Side-chain chemistry at a nanobody–glutaredoxin interface

The site examined on this glutaredoxin, from the Cyanobacteriota/Melainabacteria group, posed a mixed chemical problem. Tyrosine rings and a cysteine lay among loops and helix ends bearing both positive and negative charges, so a binder had to cover nonpolar surface while accommodating the polar groups around it. All structures were computed, and every statement about binding rests on a prediction for the modelled interface, not on a measurement.

Target sequence: MIELFMLDYCGYCQKVMEYLNIHKIPYKKIDISDKANEEALIRIGGKRQVPFIVDKEHGIEMYESKVIIEYLKTLK

Starting nanobody: QVQLQESGGGLVQAGGSLRLSCAASGNTSRIVDAGWYRQAPGKEREFVAGINSYGITKYADSVKGRFTISRDNAKNTVYLQMNSLKPEDTAVYYCAVHLPTRDGDSSVEPYWGQGTQVTVSS

Predicted complex (target, then binder):
Amino acid sequence: MIELFMLDYCGYCQKVMEYLNIHKIPYKKIDISDKANEEALIRIGGKRQVPFIVDKEHGIEMYESKVIIEYLKTLK
Amino acid sequence: QVQLQESGGGLVQAGGSLRLSCAASGNTSRIVDAGWYRQAPGKEREFVAGINSYGITKYADSVKGRFTISRDNAKNTVYLQMNSLKPEDTAVYYCAVHLPTRDGDSSVEPYWGQGTQVTVSS
């Protein structure tokens, strides 16, 4: 299960979600407007930035919507 | 670093209007996205409105048709025009701005305001 740290009105986050939705890749949204989720983002990734994904099955974490989308292409 | 100055809140009668402003200053890169959240006593913070770098807007259903978000990039300022206000709009309103990161070109760093009180009396 992919976990996506995001904000709803973030344009880069929307690009990642659009890709996930179109390609039917299951994911969980982690909205960082919630303080606990923002704290988890910083603890796991080290930066207060979005979008950020965690793919626990493959041991992958990454920032940057362009990088994330290229990674997601490898999962097909 | 980046400072957000919120203004325009206050007390207004139902049916009235207020305009909130949020100006970003300090080490100010161009605002990428911006938005408004609100939190009423005893409730969780909720999304109100957002605007991206292309001017595309998003609104919570509860405010559609009554609230308008806009931005002035030259002043690095975001606005929320609130019309036809209802008592249920009473809340602390927080602006949020997304700035570019120095680490890449496809992510943003969010900054949050301190909040401004809006009170709508019946």

Residues are numbered sequentially along each chain, not by an antibody scheme, and belong to the nanobody unless assigned to the target. Each variant was built on and compared with the template, meaning the best design up to that point.

The first variant combined Ala34 to Gly, Ser107 to Asn and Pro110 to Asp, and was predicted to weaken binding greatly. In the template's CDR3, Ser107 hydrogen-bonded to target Gln49 and Glu64, and Pro110 lay against target Leu7 and Arg48. Ala34, in CDR1, only grazed target Tyr9. The variant could not be docked reliably, so its contacts offered no explanation.

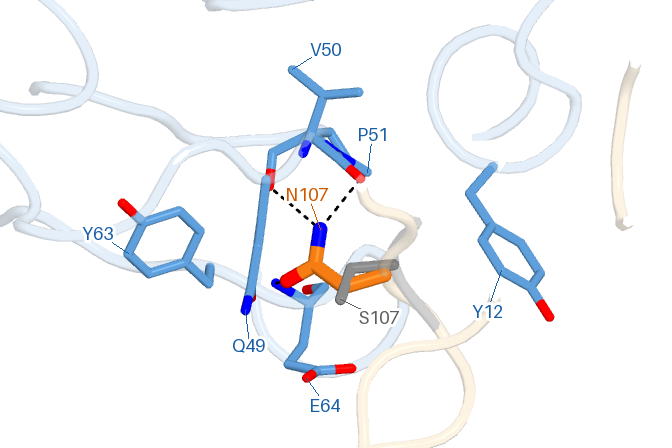
Ser107 to Asn near target Gln49 and Glu64, with the old side chain in gray, the new one in orange and target residues in blue. Only one of the repeated predictions is pictured each time, with dashes for its possible hydrogen bonds; some don't hold up in repeat predictions, and the text doesn't count them.

Asp103 to Ala with Ser107 to Ile was predicted to weaken binding. Alanine gave up the salt bridge to target Lys47. Isoleucine rested against target Gln49, Tyr63 and Glu64 but lacked serine's hydrogen bonds, and its neighbours also lost bonds to that glutamate. New packing apparently did not repay the polar losses.

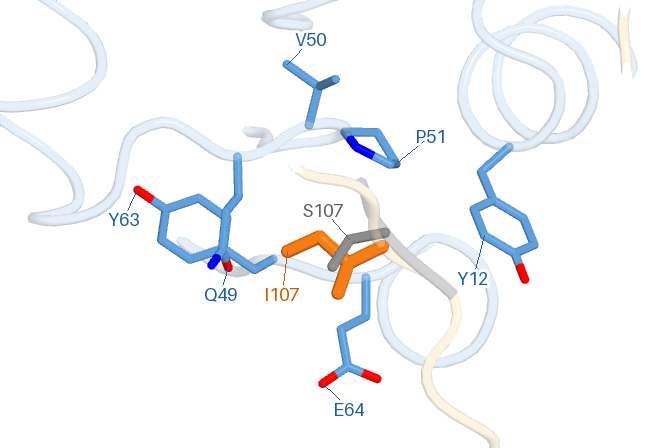
Ser107 to Ile beside target Gln49, Tyr63 and Glu64.

Changing Val108 to Trp, Glu109 to Trp and Pro110 to Arg brought a large predicted loss of binding, and no dependable pose emerged. Val108 had touched target Tyr12 and paired its backbone with that of target Val50. Three consecutive large side chains may have disrupted this close approach.

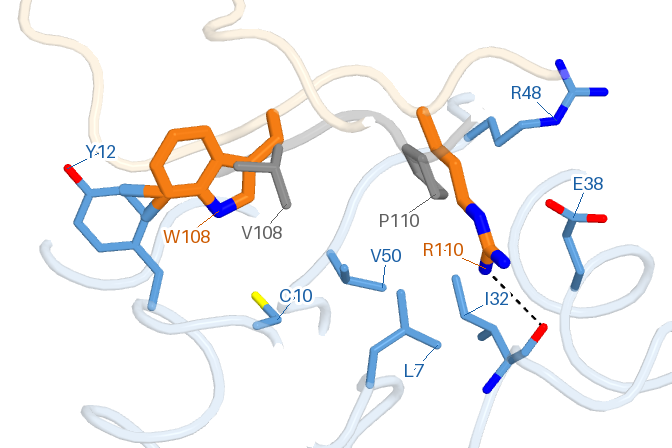
Val108 to Trp and Pro110 to Arg among target Leu7, Tyr12, Arg48 and Val50.

Ala34 to Met, His98 to Leu and Thr101 to Ala were together predicted to strengthen binding. In CDR3, leucine gave up histidine's hydrogen bond to target Tyr9 and its contact with target Leu7, but still covered target Tyr9 and Cys10, and Val108 now reached that cysteine too. A nonpolar side chain plausibly suited this ring and sulfur, although no edit was tested alone. Ala101 kept the contact with target Gln49, and Met34 remained marginal. This variant became the template.

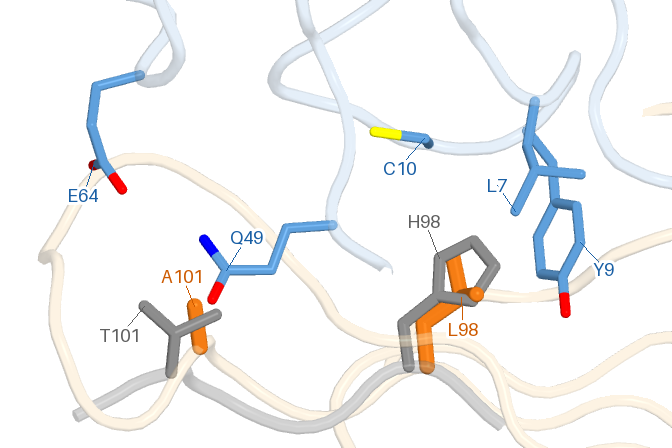
His98 to Leu and Thr101 to Ala with target Tyr9, Cys10 and Gln49.

For Asp33 to Asn with Ser106 to Glu, predicted binding was much weaker. Asn33, in CDR1, added a hydrogen bond to the backbone of target Tyr9. Ser106 had nestled against target Tyr12, Ser65 and Lys66 at the start of a helix, and had bonded to target Glu64. Glutamate kept the packing but lost the bonds to that residue, perhaps through charge repulsion, and Asp105 lost its salt bridge to target Lys66.

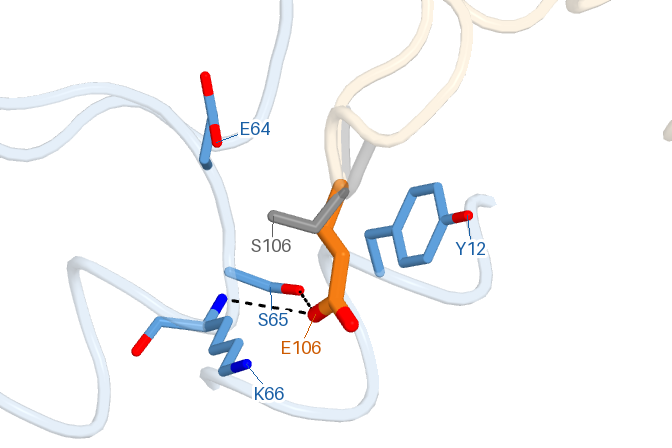
Ser106 to Glu beside target Tyr12, Glu64, Ser65 and Lys66.

A variant carrying Asp33 to Gln, Ile51 to Phe and Asp103 to Ser was predicted to bind more weakly. Ser103 replaced the salt bridge to target Lys47 with a hydrogen bond, probably a poorer match for that charge. Gln33 bonded to the backbone of target Tyr9, but in CDR2, Phe51 made no lasting contact and Lys58 lost its bond to the backbone of target Asp8.

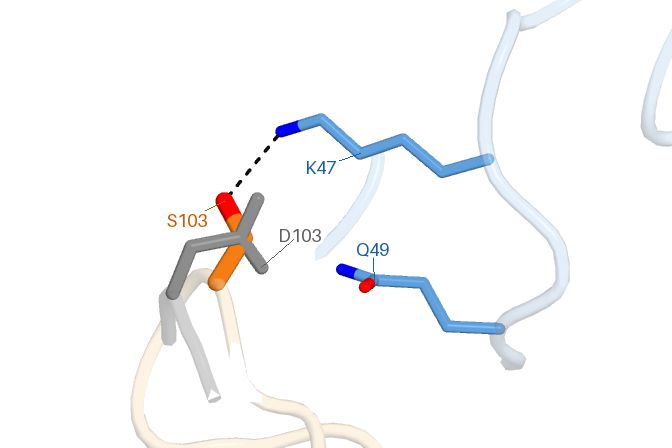
Asp103 to Ser with target Lys47 and Gln49.

Gly35 to Ser, Ser106 to Glu and Glu109 to Tyr sharply weakened predicted binding. Tyr109 gained packing on target Arg48 and a hydrogen bond to target Gln49, while Ser35 had no persistent partner. Glu106 again lacked serine's bonds to target Glu64, and Asp103 parted from target Lys47. A second large loss with glutamate at 106 suggested a poor fit there, without proving it.

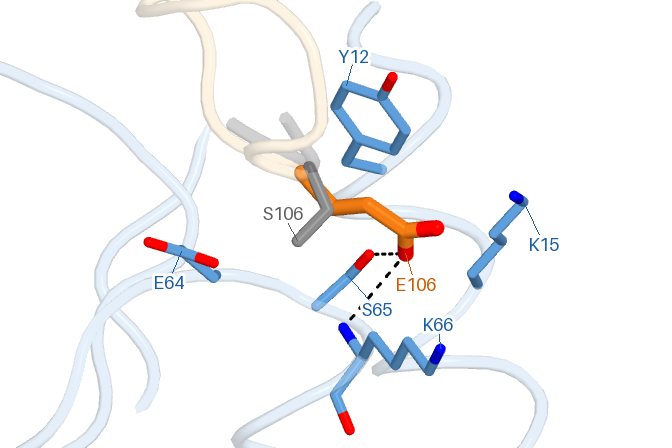
Ser106 to Glu near target Tyr12, Glu64, Ser65 and Lys66.

Asp33 to Glu, Asp105 to Ser and Glu109 to Arg left predicted binding essentially unchanged. Ser105 removed a like-charge approach to target Glu64 but also the salt bridge to target Lys66, and the bridge from Asp103 to target Lys47 disappeared. Meanwhile, Glu33 reached target Cys10 and Gly11, Arg109 bonded to target Gln49, and Arg102 paired with target Glu64. Gains and losses seemed to cancel, and the template was retained.

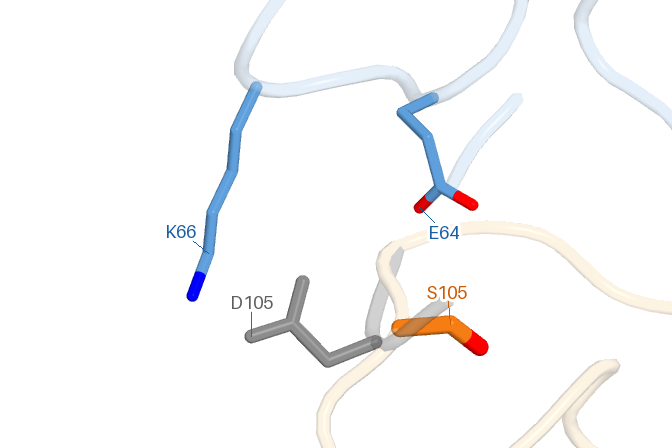
Asp105 to Ser with target Glu64 and Lys66.

Binding was predicted to weaken severely with Leu98 to Arg, Asp103 to Glu and Val108 to Ala. No trustworthy pose was obtained. Leu98 and Val108 had both covered target Cys10, so charging one and shortening the other may have spoiled that nonpolar patch. The effect of lengthening the acid that faced target Lys47 could not be separated.

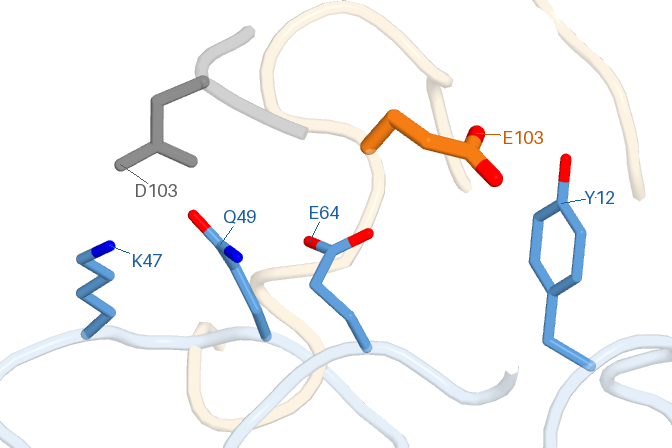
Asp103 to Glu, laid onto the template's pose, near target Lys47 and Gln49.

Asp33 to Gln, Ala96 to Arg and Asp103 to Asn also produced a steep fall in predicted binding and an uncertain placement. Ala96, at the base of CDR3, had bonded to target Tyr9 through its backbone, and arginine may have crowded that ring. Asparagine at 103 would also lack the charge to pair with target Lys47.

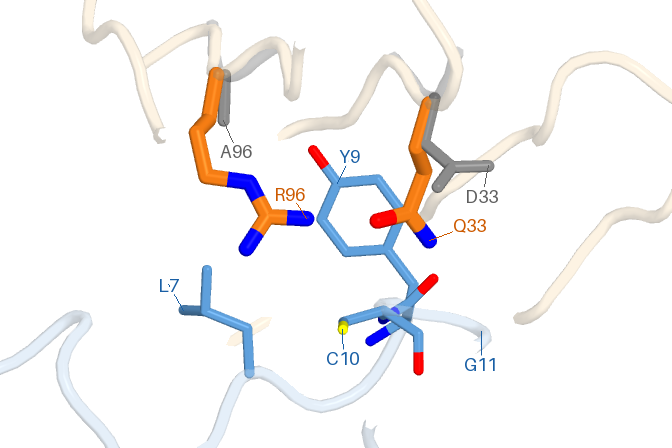
Asp33 to Gln and Ala96 to Arg, laid onto the template's pose, around target Tyr9, Cys10 and Gly11.

The combination of Asp105 to Ser, Ser107 to Ala and Pro110 to Asp was predicted to weaken binding substantially. Asp110 formed a salt bridge with target Arg48 but lacked proline's backbone bond to it and its packing on target Leu7. Ala107 lost the hydrogen bonds to target Gln49 and Glu64. Because Ser105 had appeared earlier without net harm, the other two edits were the likelier causes.

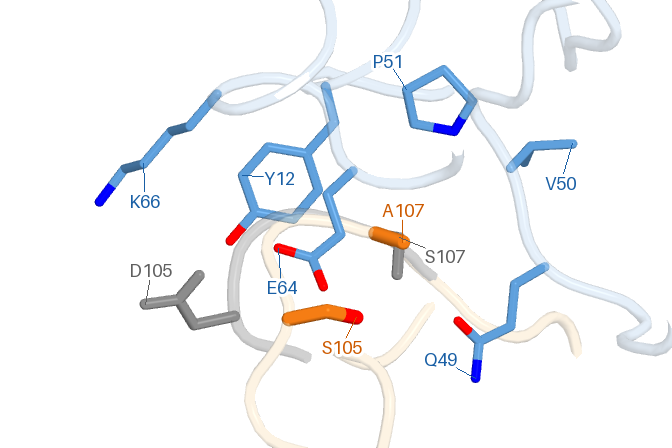
Asp105 to Ser and Ser107 to Ala near target Gln49, Glu64 and Lys66.

With Asp33 to Tyr, Val108 to Tyr and Tyr111 to Gln, predicted binding dropped markedly, and the complex could not be modelled with confidence. Tyr111 had scarcely met the target, whereas Asp33 lay on target Tyr9 and Val108 on target Cys10 and Tyr12. Either new ring may have been too bulky.

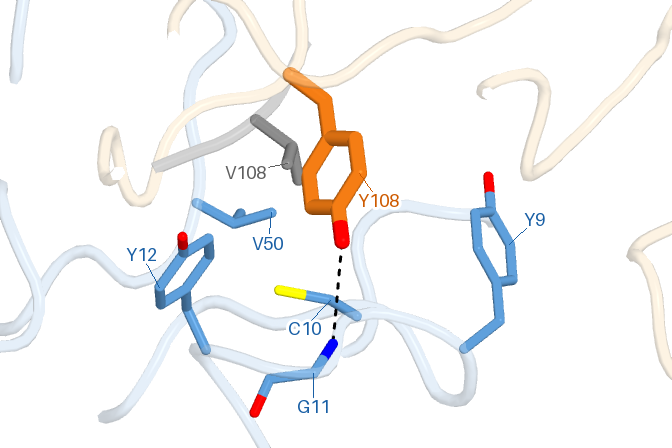
Val108 to Tyr among target Cys10, Tyr12 and Val50.

Gly35 to Pro, Ser107 to Ala and Pro110 to Ala were predicted to leave binding far weaker. Pro35 touched target Tyr9, but Leu98 slipped off target Cys10. Ala107 again lacked serine's hydrogen bonds, and Ala110 only brushed target Leu7 and Arg48. Trimming both CDR3 residues probably loosened the loop, though proline could also have distorted the strand at 35.

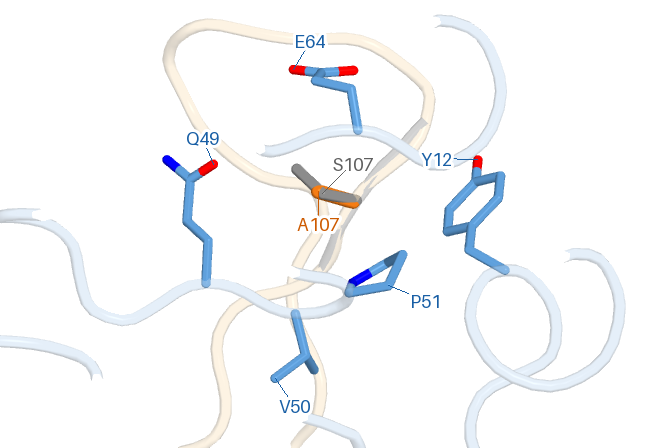
Ser107 to Ala beside target Gln49, Val50 and Glu64.

Lys58 to Glu, Ser106 to Asn and Pro110 to Tyr together weakened predicted binding. Tyr110 spread across target Leu7, Ile32, Leu41 and Arg48 and hydrogen-bonded to target Glu38. However, the backbone bond from position 110 to target Arg48 was lost, as was the bond from Lys58 to target Asp8, and Asn106 kept only part of serine's network. Broader contact apparently could not replace these bonds.

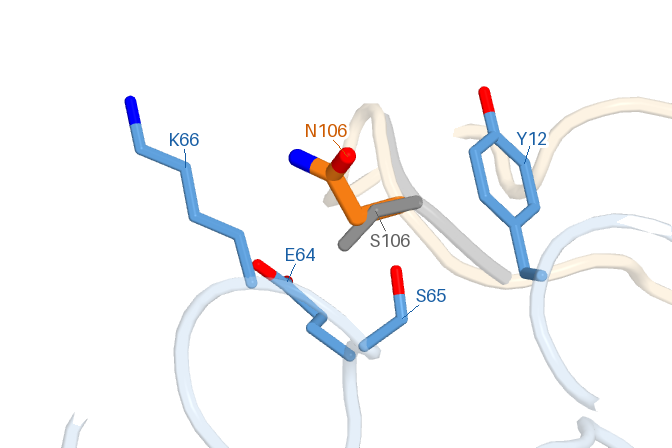
Ser106 to Asn with target Tyr12, Glu64, Ser65 and Lys66.

Pro100 to Glu with Asp105 to Pro was predicted to strengthen binding. Position 100, previously without a stable partner, now hydrogen-bonded to target Tyr12. Pro105 kept the backbone bond to that tyrosine and removed the acid beside target Glu64, at the cost of the salt bridge to target Lys66 and of Ser106's bonds to the glutamate. The new bond, reduced repulsion or a stiffer turn could each have contributed. Both edits passed into the template.

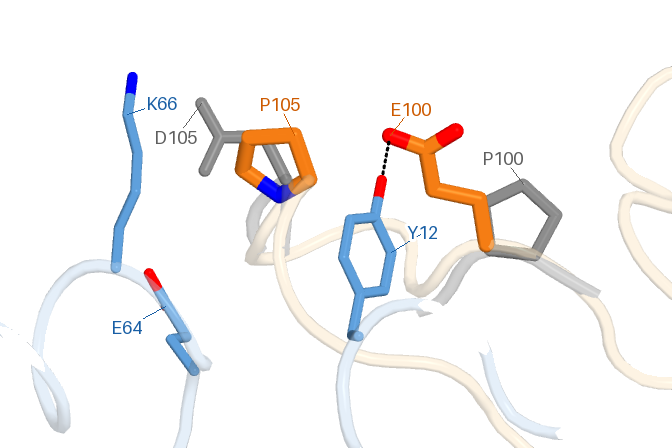
Asp105 to Pro and Pro100 to Glu near target Tyr12, Glu64 and Lys66.

Tyr54 to Gly, Lys58 to Phe and Gly104 to Ser strengthened predicted binding further. Glycine at 104 had hardly reached target Glu64, whereas serine hydrogen-bonded to both it and target Gln49, a task suited to a small hydroxyl group. In CDR2, Phe58 traded the bond to target Asp8 for packing on target Gln14, and position 54 made no steady contact before or after. The three edits, whose shares were unresolved, were carried forward.

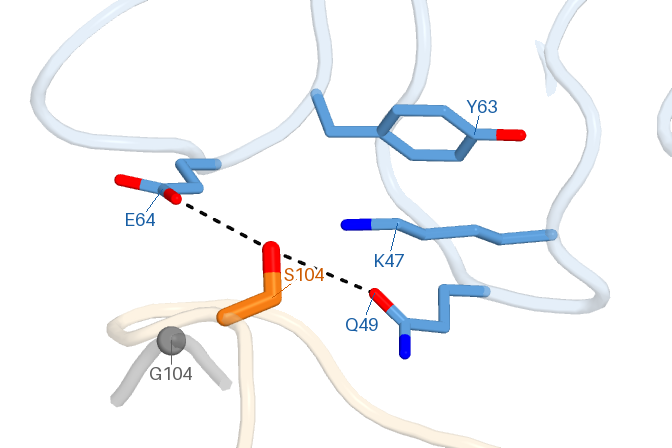
Gly104 to Ser beside target Gln49 and Glu64.

For Gly35 to Met with Pro105 to Gln, the prediction was a large weakening of binding, with no reliable pose. The original residues had made only glancing contact with target Tyr9 and Glu64, respectively, so lost contacts did not explain the result. Methionine may have lacked room, or the turn may have come to depend on proline.

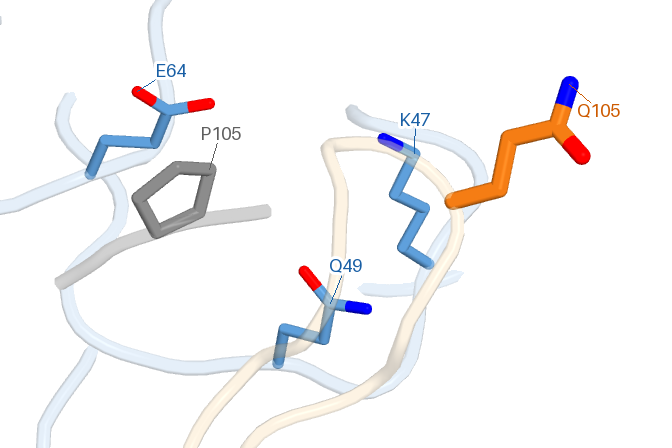
Pro105 to Gln, laid onto the template's pose, near target Lys47, Gln49 and Glu64.

The best design overall therefore carried Ala34 to Met, Tyr54 to Gly, Lys58 to Phe, His98 to Leu, Pro100 to Glu, Thr101 to Ala, Gly104 to Ser and Asp105 to Pro. Its interface was modelled with confidence, and it was predicted to bind far more strongly than the starting nanobody.

Final nanobody: QVQLQESGGGLVQAGGSLRLSCAASGNTSRIVDMGWYRQAPGKEREFVAGINSGGITFYADSVKGRFTISRDNAKNTVYLQMNSLKPEDTAVYYCAVLLEARDSPSSVEPYWGQGTQVTVSS

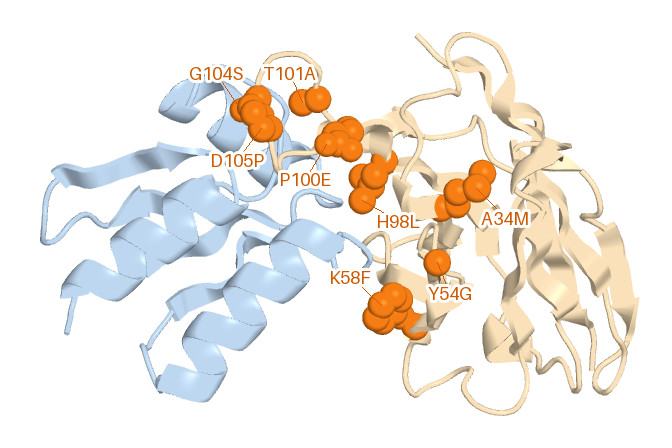
The whole final complex, with the target in pale blue, the nanobody in pale orange and side chains that differ from the start as orange spheres.

Although edits were always tested in groups, the predictions favored a consistent chemistry. On the nonpolar side, target Tyr9 was enclosed by Asp33, Tyr37, Phe47, Ala96 and Leu98, while target Cys10 was covered by the moderately sized aliphatic side chains of Leu98 and Val108. Pro110 and Trp112 lay on target Leu7, and Phe58 on target Gln14. Backbone bonds from Ser106, Val108 and Pro110 to target Ser65, Val50 and Arg48 held CDR3 in place. On the polar side, the predictions favored small serines at 104, 106 and 107 around target Gln49, Glu64 and Ser65, aspartate at 103 for target Lys47, glutamate at 100 for target Tyr12, and proline at 105. They disfavored variants with glutamate or asparagine at 106, arginine at 96 or 98, or an aromatic ring or alanine at 108, as well as every variant that replaced Gly35, Asp103, Ser107 or Pro110.